Target, a Photosynthesis system II assembly factor Ycf48/Hcf136-like domain-containing protein from an Ignavibacteria bacterium (possibly a single domain of it): MTERYVFALTVSGTTIFAGTWGGGILRSGDNGGKWTSVNTGLTSQYVPSLTVSGKTIFAGTDGGVFRSTDNGGNWTAVNIGLARQYVPSLTVNGTTLYAGTFYGGVFRSTDNGGNWTAVNTGLTSQIVHALTGSGTTIFAGTDGGVFRSIDSGGNWTEVNIGLTRQIVLALTVSGTTIFAGTDSGIFRSTDNGGIGRQLVRV

Starting binder, a nanobody (VHH) of 114 residues: DVQLQESGGGLVQAGGSLRLSCAASGSISNFILVGWWRQAPGKEREFVARINRNGDTLLADSVKGRFTISIDSAENTLALQMNRLKPEDTAVYYCFALNFRSYWGQGTQVTVSS

Backbone model:
Amino acid sequence: MTERYVFALTVSGTTIFAGTWGGGILRSGDNGGKWTSVNTGLTSQYVPSLTVSGKTIFAGTDGGVFRSTDNGGNWTAVNIGLARQYVPSLTVNGTTLYAGTFYGGVFRSTDNGGNWTAVNTGLTSQIVHALTGSGTTIFAGTDGGVFRSIDSGGNWTEVNIGLTRQIVLALTVSGTTIFAGTDSGIFRSTDNGGIGRQLVRV
Amino acid sequence: DVQLQESGGGLVQAGGSLRLSCAASGSISNFILVGWWRQAPGKEREFVARINRNGDTLLADSVKGRFTISIDSAENTLALQMNRLKPEDTAVYYCFALNFRSYWGQGTQVTVSS
Repeated sequence: MTERYVFALTVSGTTIFAGTWGGGILRSGDNGGKWTSVNTGLTSQYVPSLTVSGKTIFAGTDGGVFRSTDNGGNWTAVNIGLARQYVPSLTVNGTTLYAGTFYGGVFRSTDNGGNWTAVNTGLTSQIVHALTGSGTTIFAGTDGGVFRSIDSGGNWTEVNIGLTRQIVLALTVSGTTIFAGTDSGIFRSTDNGGIGRQLVRV
Repeated sequence: DVQLQESGGGLVQAGGSLRLSCAASGSISNFILVGWWRQAPGKEREFVARINRNGDTLLADSVKGRFTISIDSAENTLALQMNRLKPEDTAVYYCFALNFRSYWGQGTQVTVSS
């Protein structure tokens, strides 16, 4: 039995899914009482990200993105346009999927993972550890700080004033406040990361 | 802490070959992937190649067919074989290793003269 670190959690209906480091994906149908491995078709065992769009589950892995349409019963690789990159972050915004990747920046899918398109205009750092967003606004946490798009990935602007090229590992948004977890601590912006404004160390 | 040390850089004429090596202080098998990035003067770092622990490789389009990445598990080294070098390949080459964080070497200079 391999050592199991859990990197991701998501909920689809009444089912909980856990992405692990080397054990693939675990599923619980009883609110966390029992966990079973659900790895049929999953050829990559390192699962740093999970997200749900409707009834479809997506897993970001060390070998690209996998999709399940049967509550984790089977997984299919969905990498057209994406290659088999390391995908530390996945998010859904509306019906659009975004993948943060290790070498290719941000990718977007508007067809439930059928095809991916790179969406990197203005994104000068290509290692993307975190994604978050609401409406048409998406934030990317990268090795070169935080970037914001207000047009669903069409263009990115740097929001690094107050960050001295920090490695951004986590992001979350509460209202107009953005929090960035970095290799140097937690940084905050209270104005939705607007151009010319700073994330401030808390 | 993991330390990475590159070697094998230098000056070569266009059309020539170089082999870069990267030694790790810990076992390379402990990382989900290892690879190479490069940075030319005045440019951002760019991805060159990576290999994962299952031997699956991914190369940047600009080097496909010319560069080969490999791991020697017995020697605990990562290698980049660079063939048919062009002046545009001139850069500092960085070894990297990834688990839930990334580790970087100090870089080795490759200079390709026309």

Residues were numbered sequentially along each chain, not by an antibody scheme. All structures and outcomes came from a predictive model rather than measurement, and real binding may differ.

The site consisted mostly of target loops, which displayed the aromatic residues W21, Y46, Y86, F102 and Y103, the nonpolar I127, and the charged D62, R84 and D143; a strand contributed F7. The starting nanobody met this surface with its three complementarity-determining regions (CDRs) and with framework residues W37 and F47. Every substitution below was in the binder, and each design was built from and compared with the best design so far, initially the starting sequence.

The first design, N54D in CDR2, came out about level in the prediction and was not kept. Neither the asparagine nor the aspartate made steady contact with the target, so the added negative charge apparently had no partner in this pose.

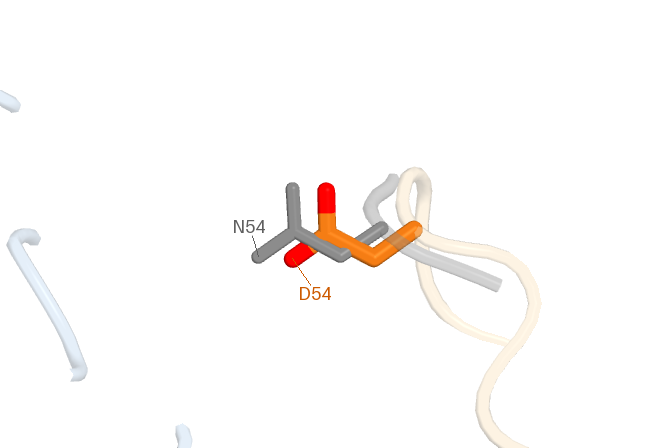
Close-up of N54D, with the old side chain in gray and the new one in orange; target residues, blue in these close-ups, were too distant to be drawn here. Dashes in these pictures mark polar contacts in a single prediction; some don't hold up in repeat predictions, and the text doesn't count them.

Combining I32V in CDR1 with L58F in CDR2 put the design behind, and both were dropped. Binder I32 had rested against target W21, Y46 and Y86, whereas valine, one carbon smaller, no longer reached Y86. Phenylalanine at position 58 lay against target Y103, as leucine had. Either the lost contact or the bulkier ring could have been responsible.

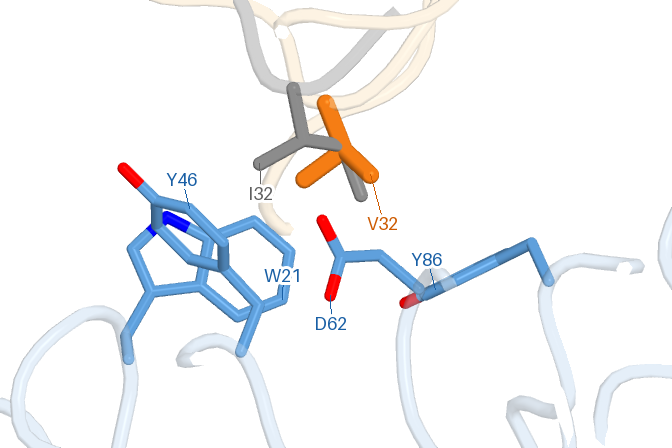
Close-up of I32V with target W21, Y46, D62 and Y86.

I32W also finished behind the starting sequence. With tryptophan replacing the isoleucine that had sat among target W21, Y46 and Y86, the model could not settle on a reliable pose. An aromatic residue can suit an aromatic patch, but the large indole probably needed more room than this one offered.

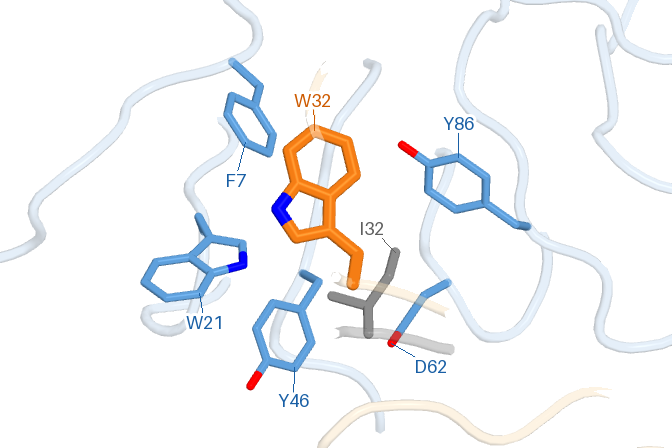
Close-up of I32W with target F7, W21, Y46, D62 and Y86.

A design carrying I32Y and the CDR3 substitution L98M came out behind and was discarded. Its placement was uncertain, so neither the contacts of I32 nor those of L98, with target Y86 and F102, could be traced to the new residues. Crowding at position 32 would agree with the tryptophan result, although the flexible methionine may have contributed.

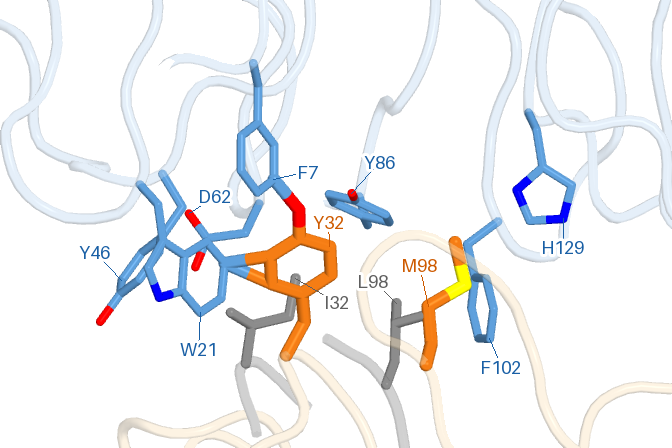
Close-up of I32Y and L98M with target residues including W21, Y46, Y86 and F102.

L58I together with S102L in CDR3 made little difference, and the starting sequence remained the best design so far. Isoleucine preserved the contact with target Y103. Binder S102 had only grazed target D143, while leucine settled against target F102. However, the hydrogen bond from binder R50 to the backbone of target R84 disappeared, as did the salt bridge between binder D56 and R84. The nonpolar gain and polar losses may have cancelled.

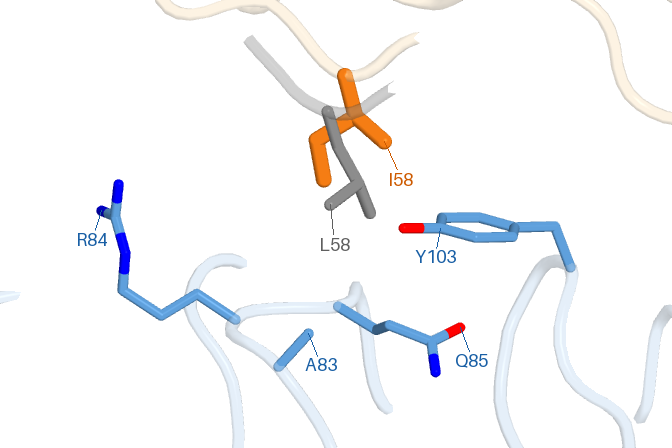
Close-up of L58I with target A83, R84, Q85 and Y103.

With D56P in CDR2, the design fell behind. The aspartate had formed a salt bridge with target R84, and the proline variant had no dependable pose. Proline both removes the charge and restricts the backbone, and either effect could have unsettled the loop.

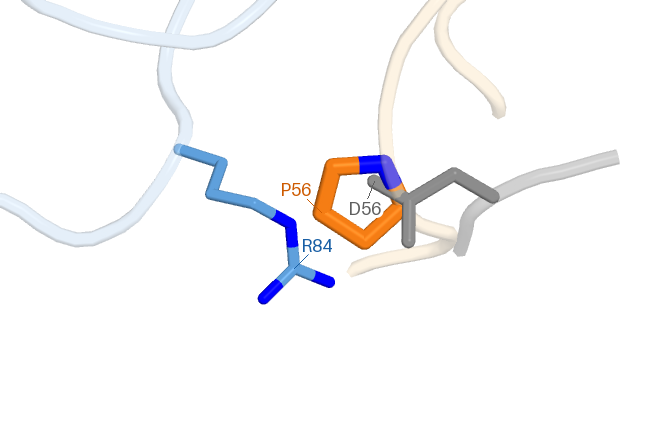
Close-up of D56P with target R84, the variant overlaid on the earlier design's pose.

The paired CDR1 substitutions I32V and L33P came out ahead in the prediction and gave a new best design so far. Position 32 went from touching target W21, Y46 and Y86 to touching Y46 and D62. Binder L33 had lain against target Y86 and F102, whereas proline only brushed Y103. In CDR2, N52 gained hydrogen bonds to the backbone and side chain of target D62, and R53 stopped leaning on target Y46. Smaller CDR1 side chains may have let the nanobody seat differently, but neither substitution could be credited alone.

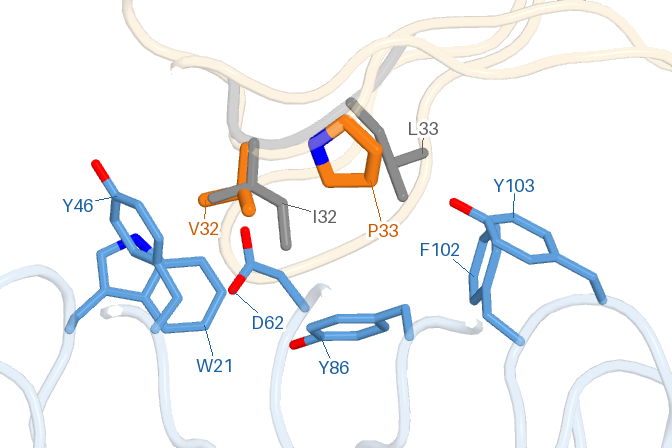
Close-up of I32V and L33P with target W21, Y46, D62, Y86, F102 and Y103.

P33A moved the design further ahead and was carried forward alongside V32. Alanine, like proline, made only glancing contact with target Y103, and binder N52 lost its hydrogen bond to the side chain of target D62. The contacts therefore did not explain the gain. Alanine may have kept the position small while relieving the backbone constraint of proline.

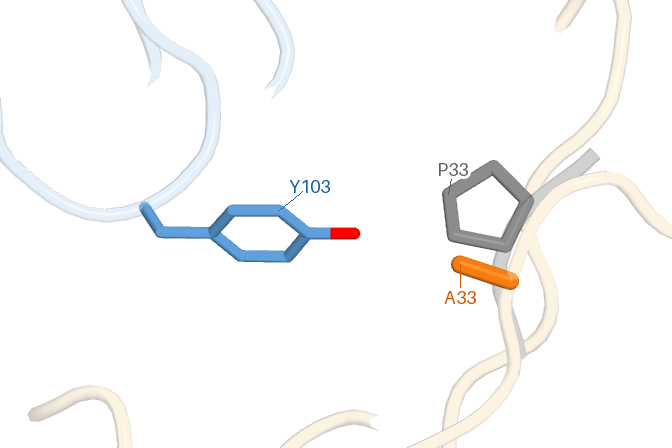
Close-up of P33A with target Y103.

L98N came out behind this design. Leucine had spanned target Y86 and F102; asparagine kept F102 and hydrogen-bonded to target Y103, but gave up Y86. Nearby, binder F100 lost contact with target W21, and binder S102 with target F102. The new hydrogen bond seemingly did not repay the loss of nonpolar packing among these rings.

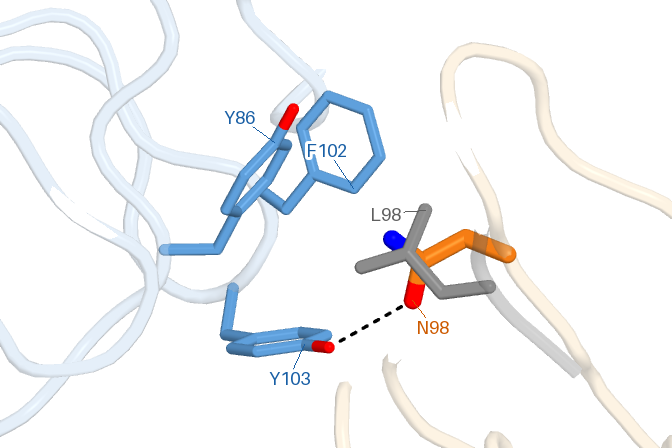
Close-up of L98N with target Y86, F102 and Y103.

Lengthening an acidic side chain through D56E set the design back. Glutamate retained the salt bridge with target R84 but did not nestle against that residue as aspartate had. Binder W37 also lost contact with target Y103. Binder R53 returned to target Y46, and R50 moved away from the like charge of R84, without rescuing the design. The position appeared to depend on side-chain length as well as charge.

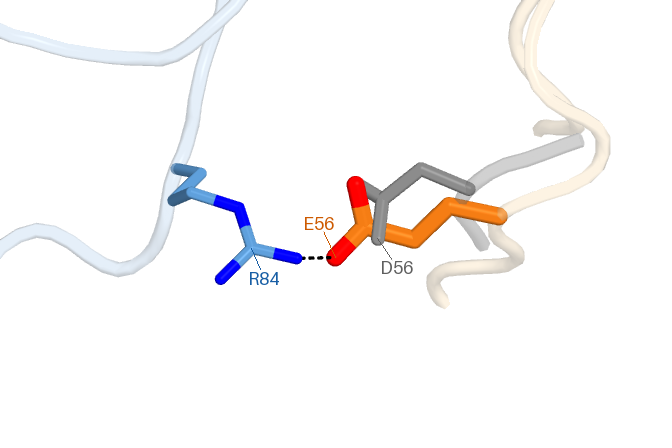
Close-up of D56E with target R84.

N99P and S102T, made together in CDR3, left the design far behind. Binder N99 had hydrogen-bonded to target W21, which the proline merely skimmed. Threonine lay against target F102 as serine had, and binder L58 gained contact with target Y103. The lost hydrogen bond and a stiffened loop were plausible causes, although the threonine could not be cleared.

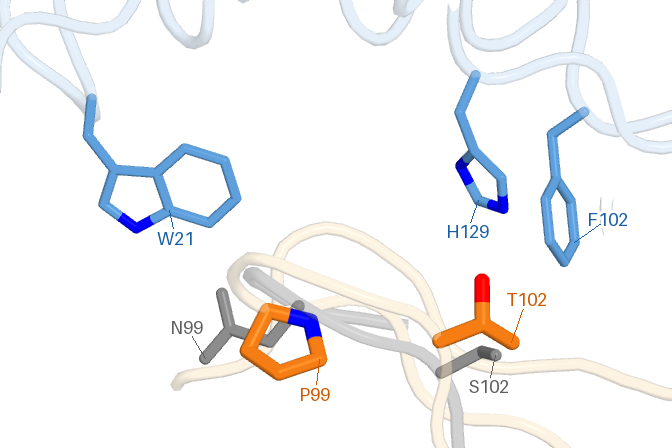
Close-up of N99P and S102T with target W21, F102 and H129.

The prediction placed F96A, also in CDR3, far behind the best design so far. The phenyl ring had pressed against target F102 and Y103, and alanine made no lasting contact. Binder L98 lost target Y86 and binder S102 lost target F102, while V32, R53 and L58 gained contacts elsewhere. The ring probably both covered the target's aromatic pair and supported the neighboring CDR3 residues.

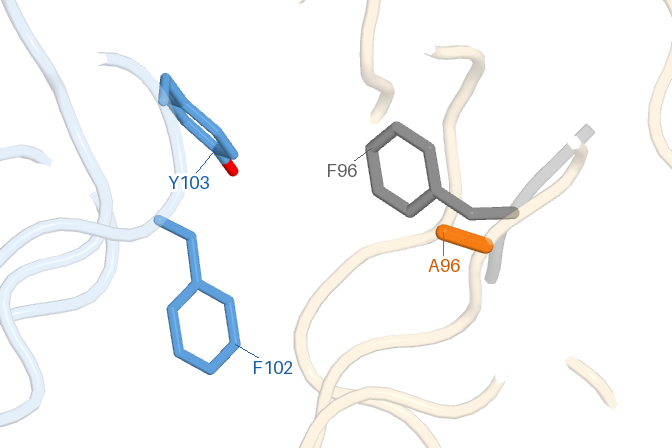
Close-up of F96A with target F102 and Y103.

L58D likewise came out far behind. Leucine had lightly touched target A83, R84 and Y103, but aspartate engaged none of them steadily, despite the positive charge of R84. Binder R50 and D56 lost their hydrogen bond and salt bridge with R84. New contacts, including binder R101 with target L169 and binder S102 with target H129, suggested a shifted pose. An unpaired charge here may have disturbed the polar network around R84.

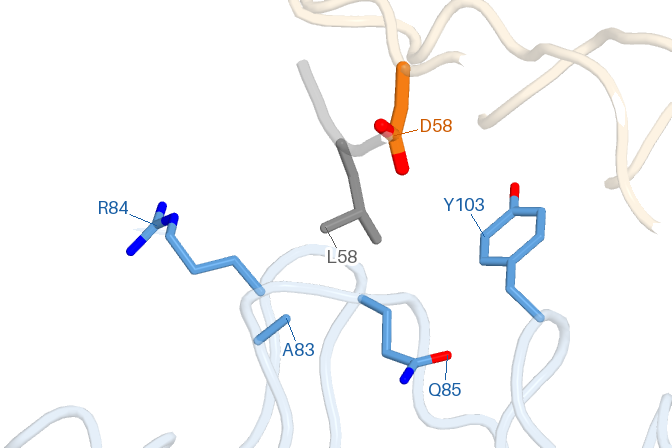
Close-up of L58D with target A83, R84, Q85 and Y103.

N54D, now made in the background of V32 and A33, came out ahead and was retained. The asparagine had no steady partner, whereas the aspartate formed a salt bridge with target R84. Binder L58 settled onto target Y103, and binder R50 was no longer close to the like charge of R84. Because the same substitution had been neutral in the starting sequence, the CDR1 changes had probably brought position 54 within reach of the arginine.

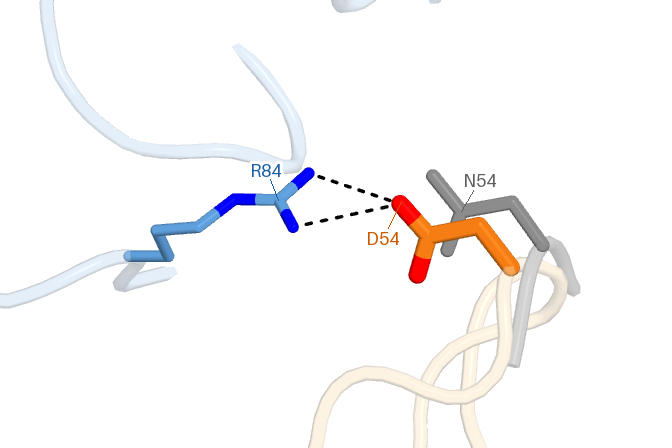
Close-up of N54D with target R84.

N52Q in CDR2 finished roughly even with the new best design so far and was not adopted. Asparagine had hydrogen-bonded to the backbone of target D62, while the longer glutamine only grazed D62 and R84. That bond thus appeared dispensable in this background.

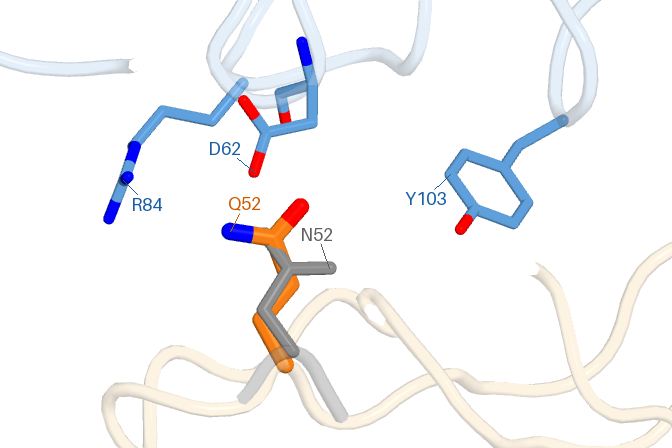
Close-up of N52Q with target D62, R84 and Y103.

L98V dropped the design far behind, even though valine touched target Y86 and F102 just as leucine had. Binder N99 lost its hydrogen bond to target W21 and binder L58 left target Y103, while binder R53 came to rest on target Y46. The shorter, beta-branched side chain may have altered how CDR3 sat. Together with L98N, this suggested that both the shape and the nonpolar character of leucine mattered.

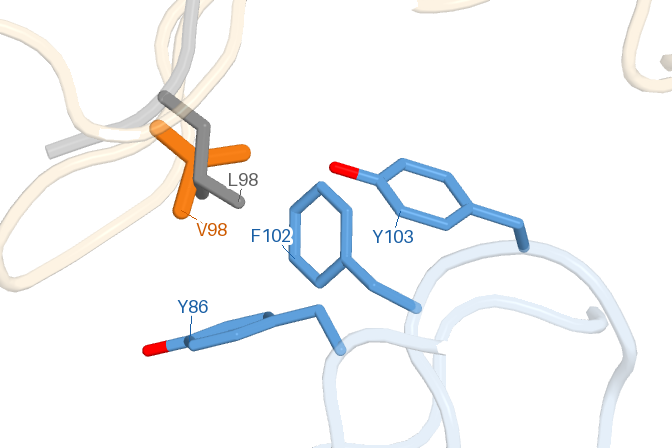
Close-up of L98V with target Y86, F102 and Y103.

Removing a side chain through L58G put the design behind. The leucine's contact with target Y103 vanished, binder R50 lost its hydrogen bond to the backbone of target R84, and binder N52 switched from the backbone of target D62 to that of R84. Leucine probably helped to position CDR2, and the flexibility of glycine may have added to the cost.

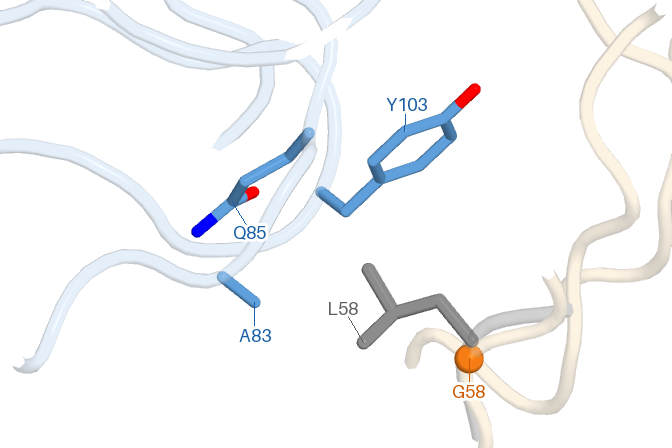
Close-up of L58G with target A83, Q85 and Y103.

N99D with R101H in CDR3 left the prediction essentially unchanged, and the pair was not kept. Aspartate maintained the hydrogen bond that asparagine had made to target W21, consistent with both being able to accept one from the indole. Neither arginine nor histidine at position 101 steadily touched the target. Binder W37 and the backbone of F47 gained contacts with target Q126, with no evident benefit.

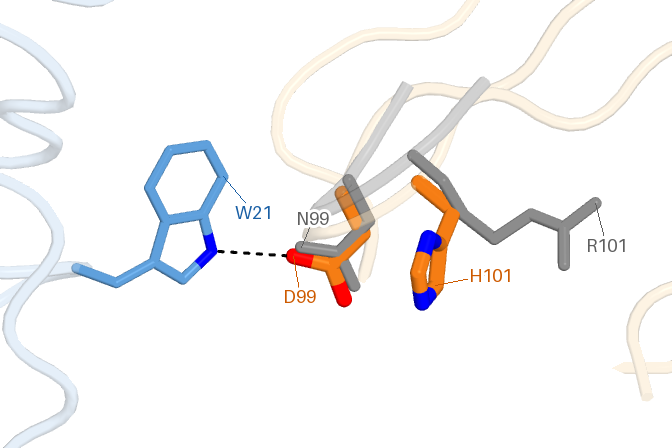
Close-up of N99D and R101H with target W21.

The best design overall carried I32V, L33A and N54D, and came out far ahead of the starting nanobody, with a confidently predicted interface.

Final binder sequence: DVQLQESGGGLVQAGGSLRLSCAASGSISNFVAVGWWRQAPGKEREFVARINRDGDTLLADSVKGRFTISIDSAENTLALQMNRLKPEDTAVYYCFALNFRSYWGQGTQVTVSS

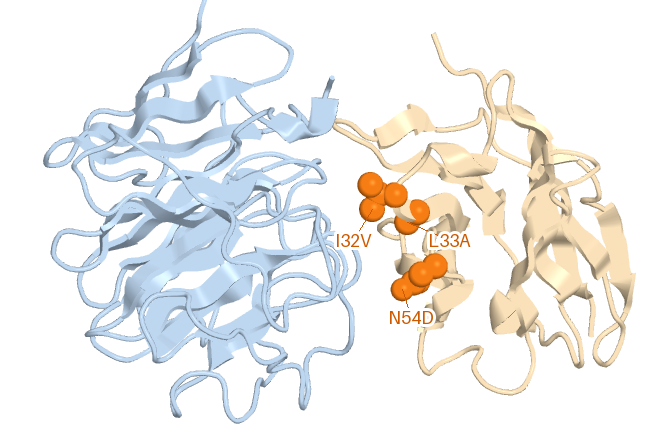
The whole final complex, with the target in pale blue, the binder in pale orange and side chains differing from the start as orange spheres.

Taken together, the predictions favored nonpolar cover for the target's aromatic loops: a phenyl ring at binder position 96 against F102 and Y103, leucine at 98 against Y86 and F102, and a medium-sized aliphatic residue at 58 beside Y103. Target R84 was best served by aspartates at binder positions 54 and 56, the former helping only after CDR1 had changed. In CDR1, the favored combination was compact, with valine at 32 against target W21, Y46 and D62, and alanine at 33. A hydrogen-bonding residue at binder position 99 appeared to suit target W21. Binder W37, F47, R50, R53 and F100 also lined the modelled interface, as did a salt bridge from binder R45 to target D143, but none of these was varied.

The predictions disfavored large aromatics at binder position 32, proline or glutamate at 56, aspartate or glycine at 58, alanine at 96, and asparagine or valine at 98. Proline at 99 was also suspect, although it was tested only alongside another substitution.